A nanobody against a PadR family transcriptional regulator

A protein surface that sets glycines among aromatic rings and charged groups poses a mixed chemical problem. Exposed backbone offers hydrogen bonds, rings offer nonpolar contact, and any charge taken out of water needs compensation. The target here, a PadR family transcriptional regulator from Actinomycetes, presents such a surface to a 122-residue nanobody. All structures and binding effects described are computed estimates that await experimental confirmation.

Target sequence: MSGRKDIVVAENAGGMLTQLRKGVLEYCVLRHLDDKPAYGLELANLLSDQGLIAHGGSLYPLLTRLRTQGLVETFWEESESGPPRRYYRQTAEGHTALRKFCTEWRDFTSKVDKLMEGIAS

Starting nanobody: EVQLQASGGGLVQAGGSLRLSCAASGSDFLINSMAWYRQSPGKERELVAKSSDELIIYADSVKGRFTISNDAAKNTVDLQMNSLKPEDTAVYYCNAVFYLVGAEEEGPREVWGQGTQVTVSS

This is the structural model for those sequences.
């Protein structure tokens, strides 16, 4: 008799790309907010259209972390055709964090790209 | 306000296949994950498979035979059940975890479907 009742087997959704995206998605959100404030549904659609998330609800844990870190804040704005919308905008700290990330990302990817030179794609 | 509609159950002989489908509907919500659970008479409801952006999870007893898949744009999740056995006989329940737009600080919400009977005869 198996003593493994309630044991489940987990598989990574989206494979290798899911692992590569971890830790980066928050800065992708900050990048979108660098241009202008956005409301949650708009951000979810943008990330989904870019293939960065599949389920729109995956956005909200990211936004919660960004708010807790003080990198984004919210405000309410009236909508032309519906209830008021909660908008997210980048804080001064968020602006700084994005630039620091971009610098570190450029350095890291340059090193990785150099190592990967010559591999046929 | 968010509701789940499941379909696809029925009677099938051992070794056969069935496909279950579940759709979430409502206003101003965003799905975080969707899942299938099942419950046999006299037993507790158990997870069969779960799909989220980060993980796909299967119960050990169905791995290799069942495949969960989703269409996030339509808020649907399907369960392809192959090589069915009599012990797969159960009521299958769709489950979704979601956020209400504008009420995100309240945290994720959960909703269950009505259940659909799957009967596997020997």
């Amino acid at each position: 008799m198996s003593g493994r009742k309630d044991i489940v087997v987990a598989e990574n959704a989206g494979g290798m790309l899911t692992q590569l995206r971890k830790g980066v998605l928050e800065y992708c959100v900050l990048r979108h907010l660098d241009d202008k404030p956005a409301y949650g549904l708009e951000l979810a659609n943008l990330l989904s259209d870019q293939g960065l998330i599949a389920h729109g609800g995956s956005l909200y844990p990211l936004l919660t972390r960004l708010r807790t870190q003080g990198l984004v804040e919210t405000f309410w704005e009236e909508s032309e055709s519906g209830p008021p919308r909660r908008y997210y905008r980048q804080t001064a700290e968020g602006h700084t964090a994005l630039r620091k990330f971009c610098t570190e990302w450029r350095d890291f990817t340059s090193k990785v790209d150099k190592l990967m030179e010559g591999i046929a794609s | 306000e968010v509701q789940l509609q499941a379909s696809g159950g029925g009677l099938v002989q051992a070794g056969g296949s069935l496909r279950l489908s579940c759709a979430a509907s409502g206003s101003d919500f965003l799905i975080n994950s969707m899942a299938w659970y099942r419950q046999s008479p006299g037993k507790e409801r158990e997870l069969v498979a779960k799909s989220s952006d980060e993980l796909i999870i299967y119960a050990d007893s169905v791995k290799g035979r069942f495949t969960i898949s989703n269409d996030a744009a339509k808020n649907t999740v399907d369960l392809q059940m192959n090589s069915l056995k009599p012990e797969d006989t159960a009521v299958y329940y769709c489950n979704a975890v979601f956020y209400l737009v504008g009420a995100e600080e309240e945290g994720p919400r959960e909703v269950w479907g009505q259940g659909t009977q799957v009967t596997v005869s020997s």

Numbering is sequential along each chain and follows no antibody convention. Of the binder's recognition loops, CDR1 begins near target Gly57, CDR2 meets target Ala54, His55 and a segment near the amino terminus, and CDR3 reaches target Tyr60 and Arg86. Each candidate is made from, and compared with, the best design so far, called the reference.

With threonine in place of Asn32 and phenylalanine in place of Asp53, the binder is predicted to hold the target more loosely. Binder Asn32 normally hydrogen-bonds to the backbone of target Gly57, and Asp53 to target Ala54, His55 and Ser58. A phenyl ring cannot supply those bonds, but the candidate has no reliable pose and either edit could be responsible.

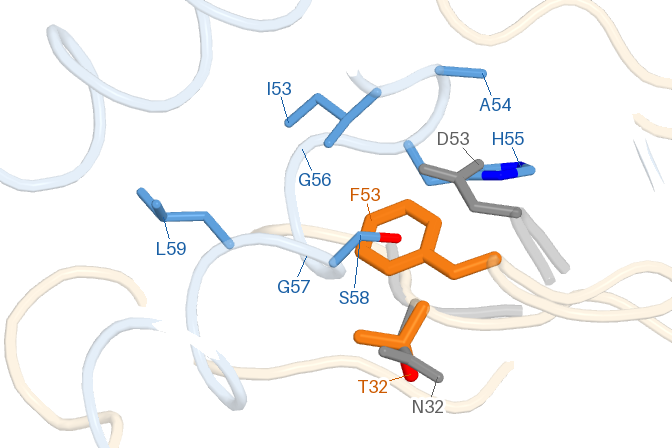
Threonine in place of Asn32 and phenylalanine in place of Asp53, overlaid on the earlier pose near target His55 and Gly57, with old side chains gray, new ones orange and target residues blue. Throughout, dashed lines are the polar contacts of just the one model drawn; the text follows the consensus of the predictions, so the two can differ.

Introduce aspartate in place of binder Tyr99, and the result is a predicted decline in binding. This CDR3 tyrosine rests against target Tyr60. The new arrangement is uncertain, but a small charged group is probably a poor substitute for a ring.

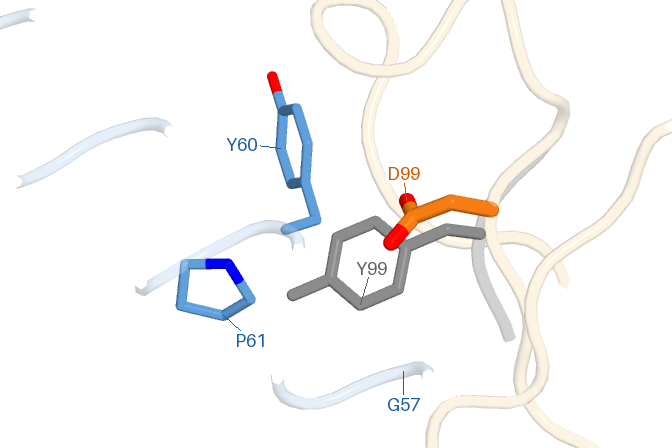
Aspartate in place of Tyr99, near target Gly57, Tyr60 and Pro61.

The next change is leucine in place of binder Ala59 with isoleucine in place of Tyr99, and the computed effect is a looser hold. In the reference, Ala59 of CDR2 only grazes target Ile7 and Val8. Losing the ring beside target Tyr60 is a plausible cause, although the edits cannot be separated and their contacts are unresolved.

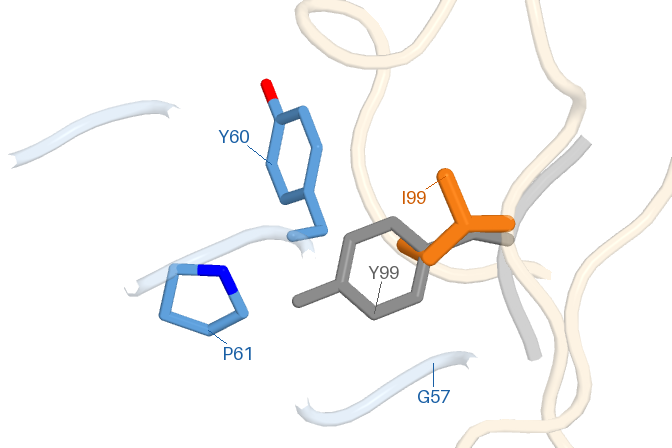
Isoleucine in place of Tyr99, near target Gly57, Tyr60 and Pro61.

Tryptophan in place of binder Leu30 merits attention because it is predicted to impair binding. This CDR1 leucine nestles among target Leu41, Gly56 and Tyr60. The indole cannot be placed with confidence and may be too large for the space.

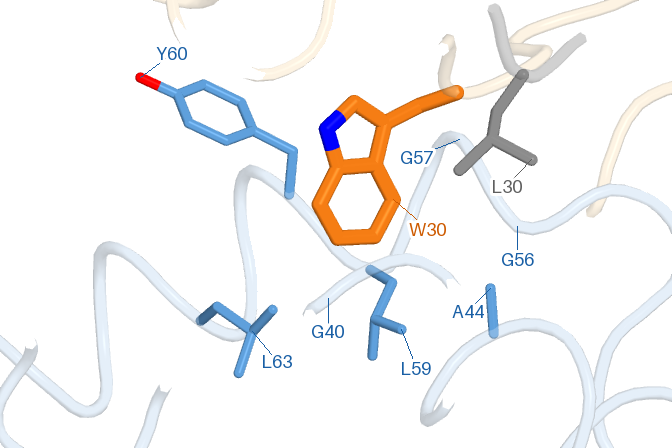
Tryptophan in place of Leu30, near target Ala44, Gly56 and Tyr60.

Histidine in place of Ile31 with arginine in place of Ile57 is expected to render the binder far less potent at binding. Binder Ile31 lies against target His55 and shares a backbone hydrogen bond with target Gly57, while binder Ile57 touches target Val8 and Ala10. Both edits bring polar groups into packing positions, which may explain the loss, but no dependable pose emerges.

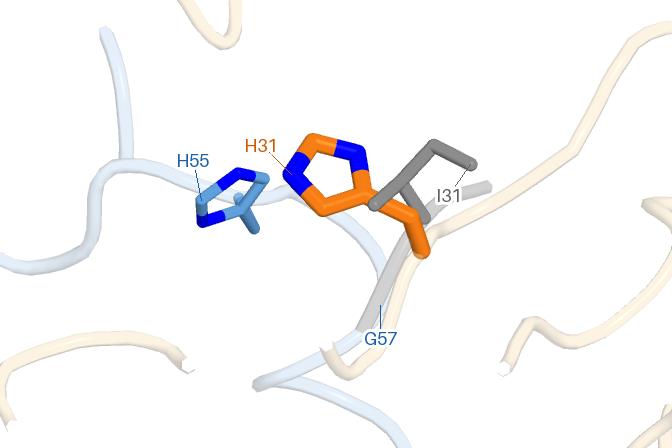
Histidine in place of Ile31, overlaid on the earlier pose near target His55 and Gly57.

Introducing phenylalanine in place of binder Leu30 lowers computed binding. As with tryptophan, the geometry is unsettled. The patch around target Leu41 and Tyr60 seems to prefer a branched aliphatic group to a flat ring, even though both are hydrophobic.

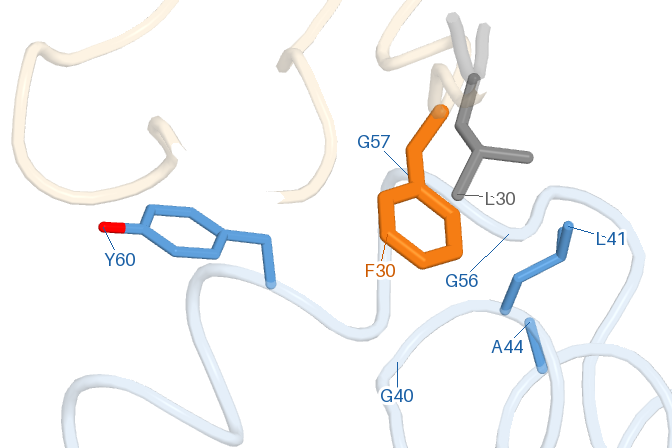
Phenylalanine in place of Leu30, near target Leu41, Gly56 and Tyr60.

With tyrosine in place of Asn32, the binder is predicted to hold the target more tightly. This CDR1 position trades its hydrogen bond to target Gly57 for packing against target Ser58 and Pro61. Covering a proline with a ring may be worth more than a bond that water can also supply. This candidate becomes the reference.

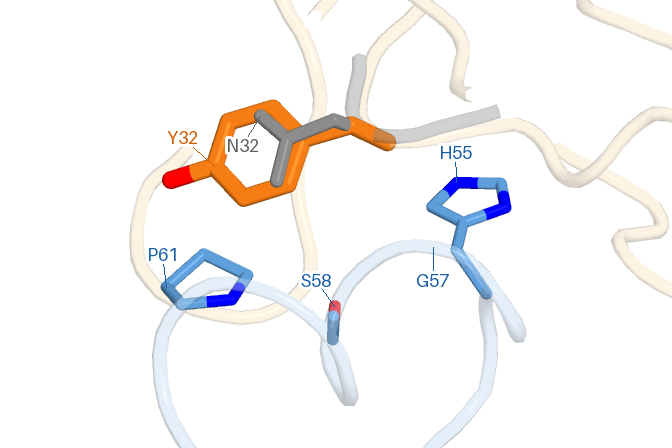
Tyrosine in place of Asn32, near target Gly57, Ser58 and Pro61.

Introduce glutamate in place of binder Leu55 and asparagine in place of Gly102, and the result is a predicted improvement in binding. Position 55 of CDR2 stays peripheral, and its neighbor Ile56 loses contact with target Ala13. In CDR3, where glycine only brushes target Trp76, asparagine packs against that ring and hydrogen-bonds to the backbone of target Arg86. These contacts are suggestive, but neither edit is tested alone. Both are carried forward.

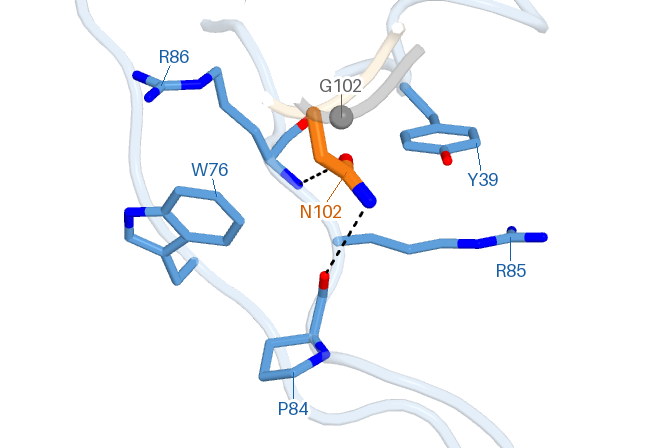
Asparagine in place of Gly102, near target Tyr39, Trp76 and Arg86.

The next change is threonine in place of binder Ile31 with arginine in place of Asn102, and the computed hold is about the same. Threonine keeps the backbone bond to target Gly57 and adds a hydrogen bond to target His55. Arginine leaves target Trp76 and Arg86 for Pro83. As the pose shifts, binder Ala72 meets target Ala54, while binder Leu30 and Val101 lose target Ala44 and Tyr39, respectively. Gains and losses may cancel, and the reference stands.

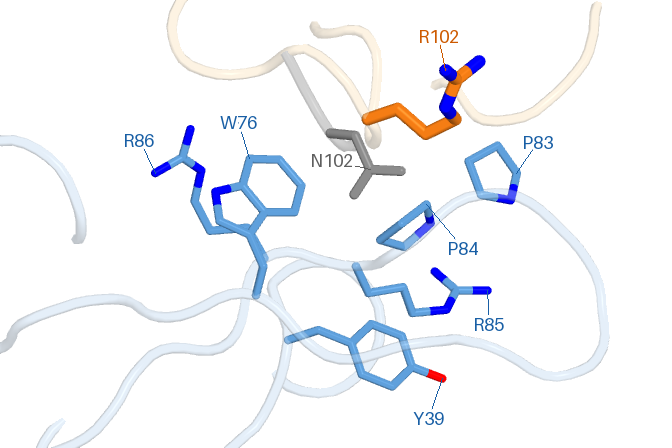
Arginine in place of Asn102, near target Trp76, Pro83 and Arg86.

Asparagine in place of binder Tyr32 is instructive because this reversion impairs predicted binding. Asparagine still touches target Gly57 but gives up Ser58, and binder Tyr99 loses its own contact with target Gly57. The ring at position 32 may therefore support nearby packing as well.

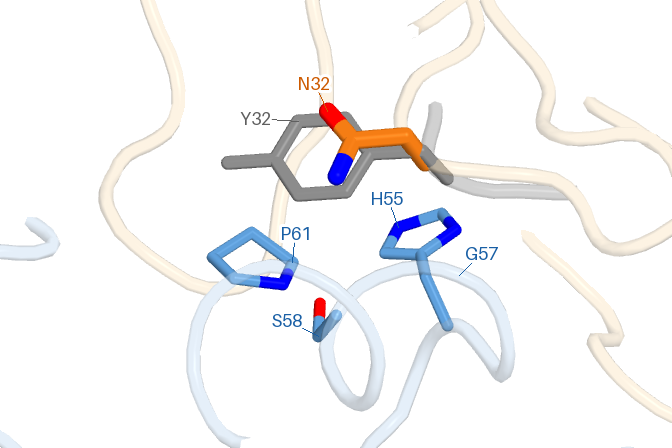
Asparagine in place of Tyr32, near target Gly57, Ser58 and Pro61.

Leucine in place of Ile31 with phenylalanine in place of Tyr99 is expected to make the binder less potent at binding. The backbone bond from position 31 to target Gly57 survives, and the new ring still meets target Gly57, Tyr60 and Pro61. The contacts do not explain the decline.

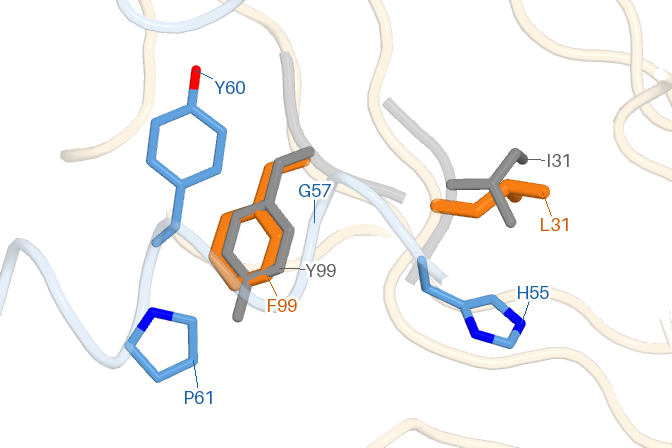
Leucine in place of Ile31 and phenylalanine in place of Tyr99, near target His55, Gly57 and Tyr60.

Introducing proline in place of binder Leu30 and asparagine in place of Asp53 lowers computed binding sharply. In the reference, Leu30 contacts target Leu41, Ala44, Gly56 and Tyr60, while Asp53 hydrogen-bonds to target Ser58 and the backbone of Ala54 and His55. Proline constrains a loop, and asparagine removes a charge and swaps an acceptor for a donor. Either could matter, and there is no trustworthy pose to consult.

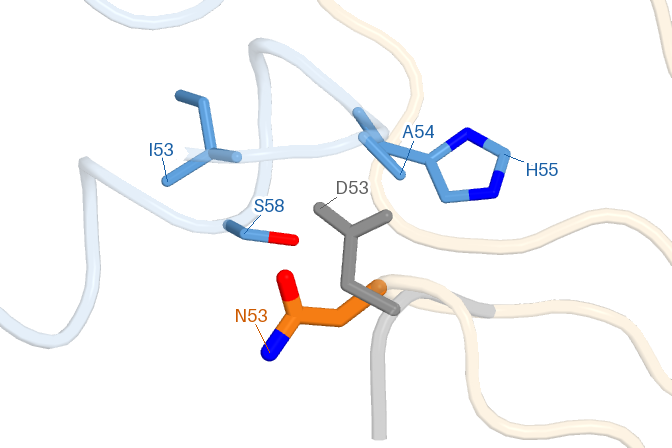
Asparagine in place of Asp53, near target Ala54, His55 and Ser58.

With lysine in place of Tyr32, the binder is predicted to hold the target far more loosely. Packing against target Gly57 and Ser58 gives way to glancing contact with His55 and Gly57. The binder shifts, its Asp28 and Ser51 gaining hydrogen bonds to target Tyr39 and His55, respectively. These apparently cannot offset exchanging a ring for a flexible cation.

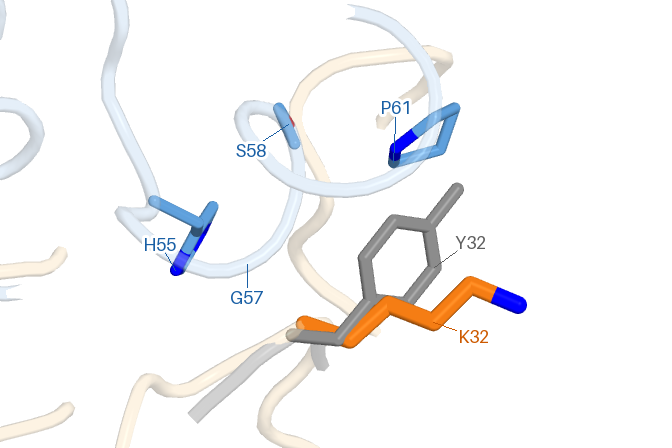
Lysine in place of Tyr32, near target His55, Gly57 and Ser58.

Introduce valine in place of binder Gly107, and the result is a predicted improvement in binding. Neither residue makes lasting contact with the target, but the pose moves: binder Glu106 gains target Tyr60, while binder Asn102 loses target Trp76. Valine may act indirectly by restricting the conformations of CDR3. The edit is kept.

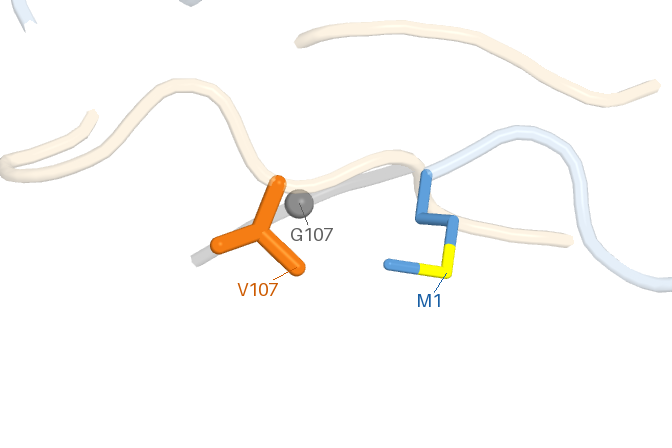
Valine in place of Gly107, shown with target Met1.

The next change is serine in place of binder Tyr32, and the computed effect is a looser hold. Serine retains target Gly57 but loses Ser58 and Pro61, and binder Ile31 parts from target His55. A hydroxyl without the ring appears insufficient.

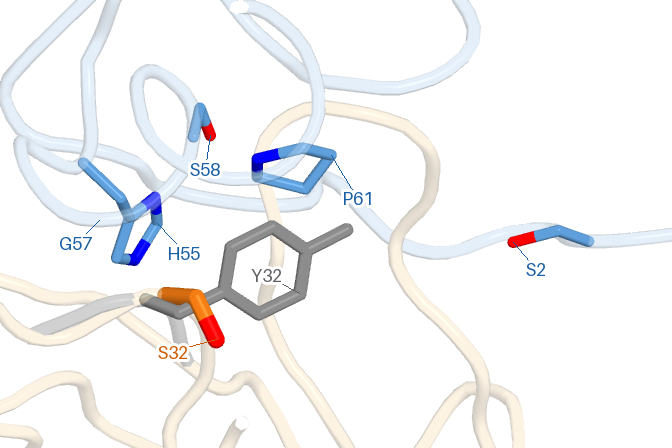
Serine in place of Tyr32, near target His55, Gly57, Ser58 and Pro61.

The best design overall carries Tyr32, Glu55, Asn102 and Val107. It is predicted to bind far better than the starting nanobody, through a confidently modelled interface.

Final nanobody: EVQLQASGGGLVQAGGSLRLSCAASGSDFLIYSMAWYRQSPGKERELVAKSSDEEIIYADSVKGRFTISNDAAKNTVDLQMNSLKPEDTAVYYCNAVFYLVNAEEEVPREVWGQGTQVTVSS

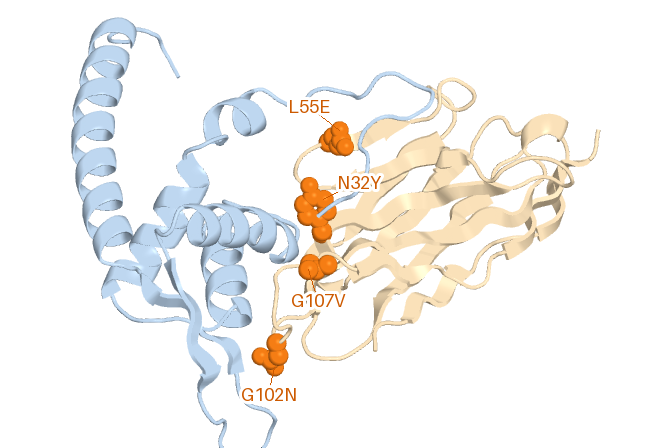
The final complex, with the target pale blue, the binder pale orange and side chains that differ from the start as orange spheres.

The predictions favor a binder that packs closely around the target helix bearing Gly57, Tyr60 and Pro61, using leucine at binder position 30 and tyrosines at 32 and 99. They also favor retaining binder Ile31 beside target His55, and Asp53 as a hydrogen-bond acceptor for the target backbone and Ser58, although these two are tested only in paired edits.

In CDR3, the favored model sets Val101 against target Tyr39 and Leu41, bonds Asn102 to target Tyr39 and the Arg86 backbone, and pairs acidic Glu106 with target Arg67 and Arg86. Valine is preferred to glycine at 107, outside the contact surface. The predictions disfavor aromatic bulk at binder position 30, small polar residues or lysine at 32, and aspartate at 99.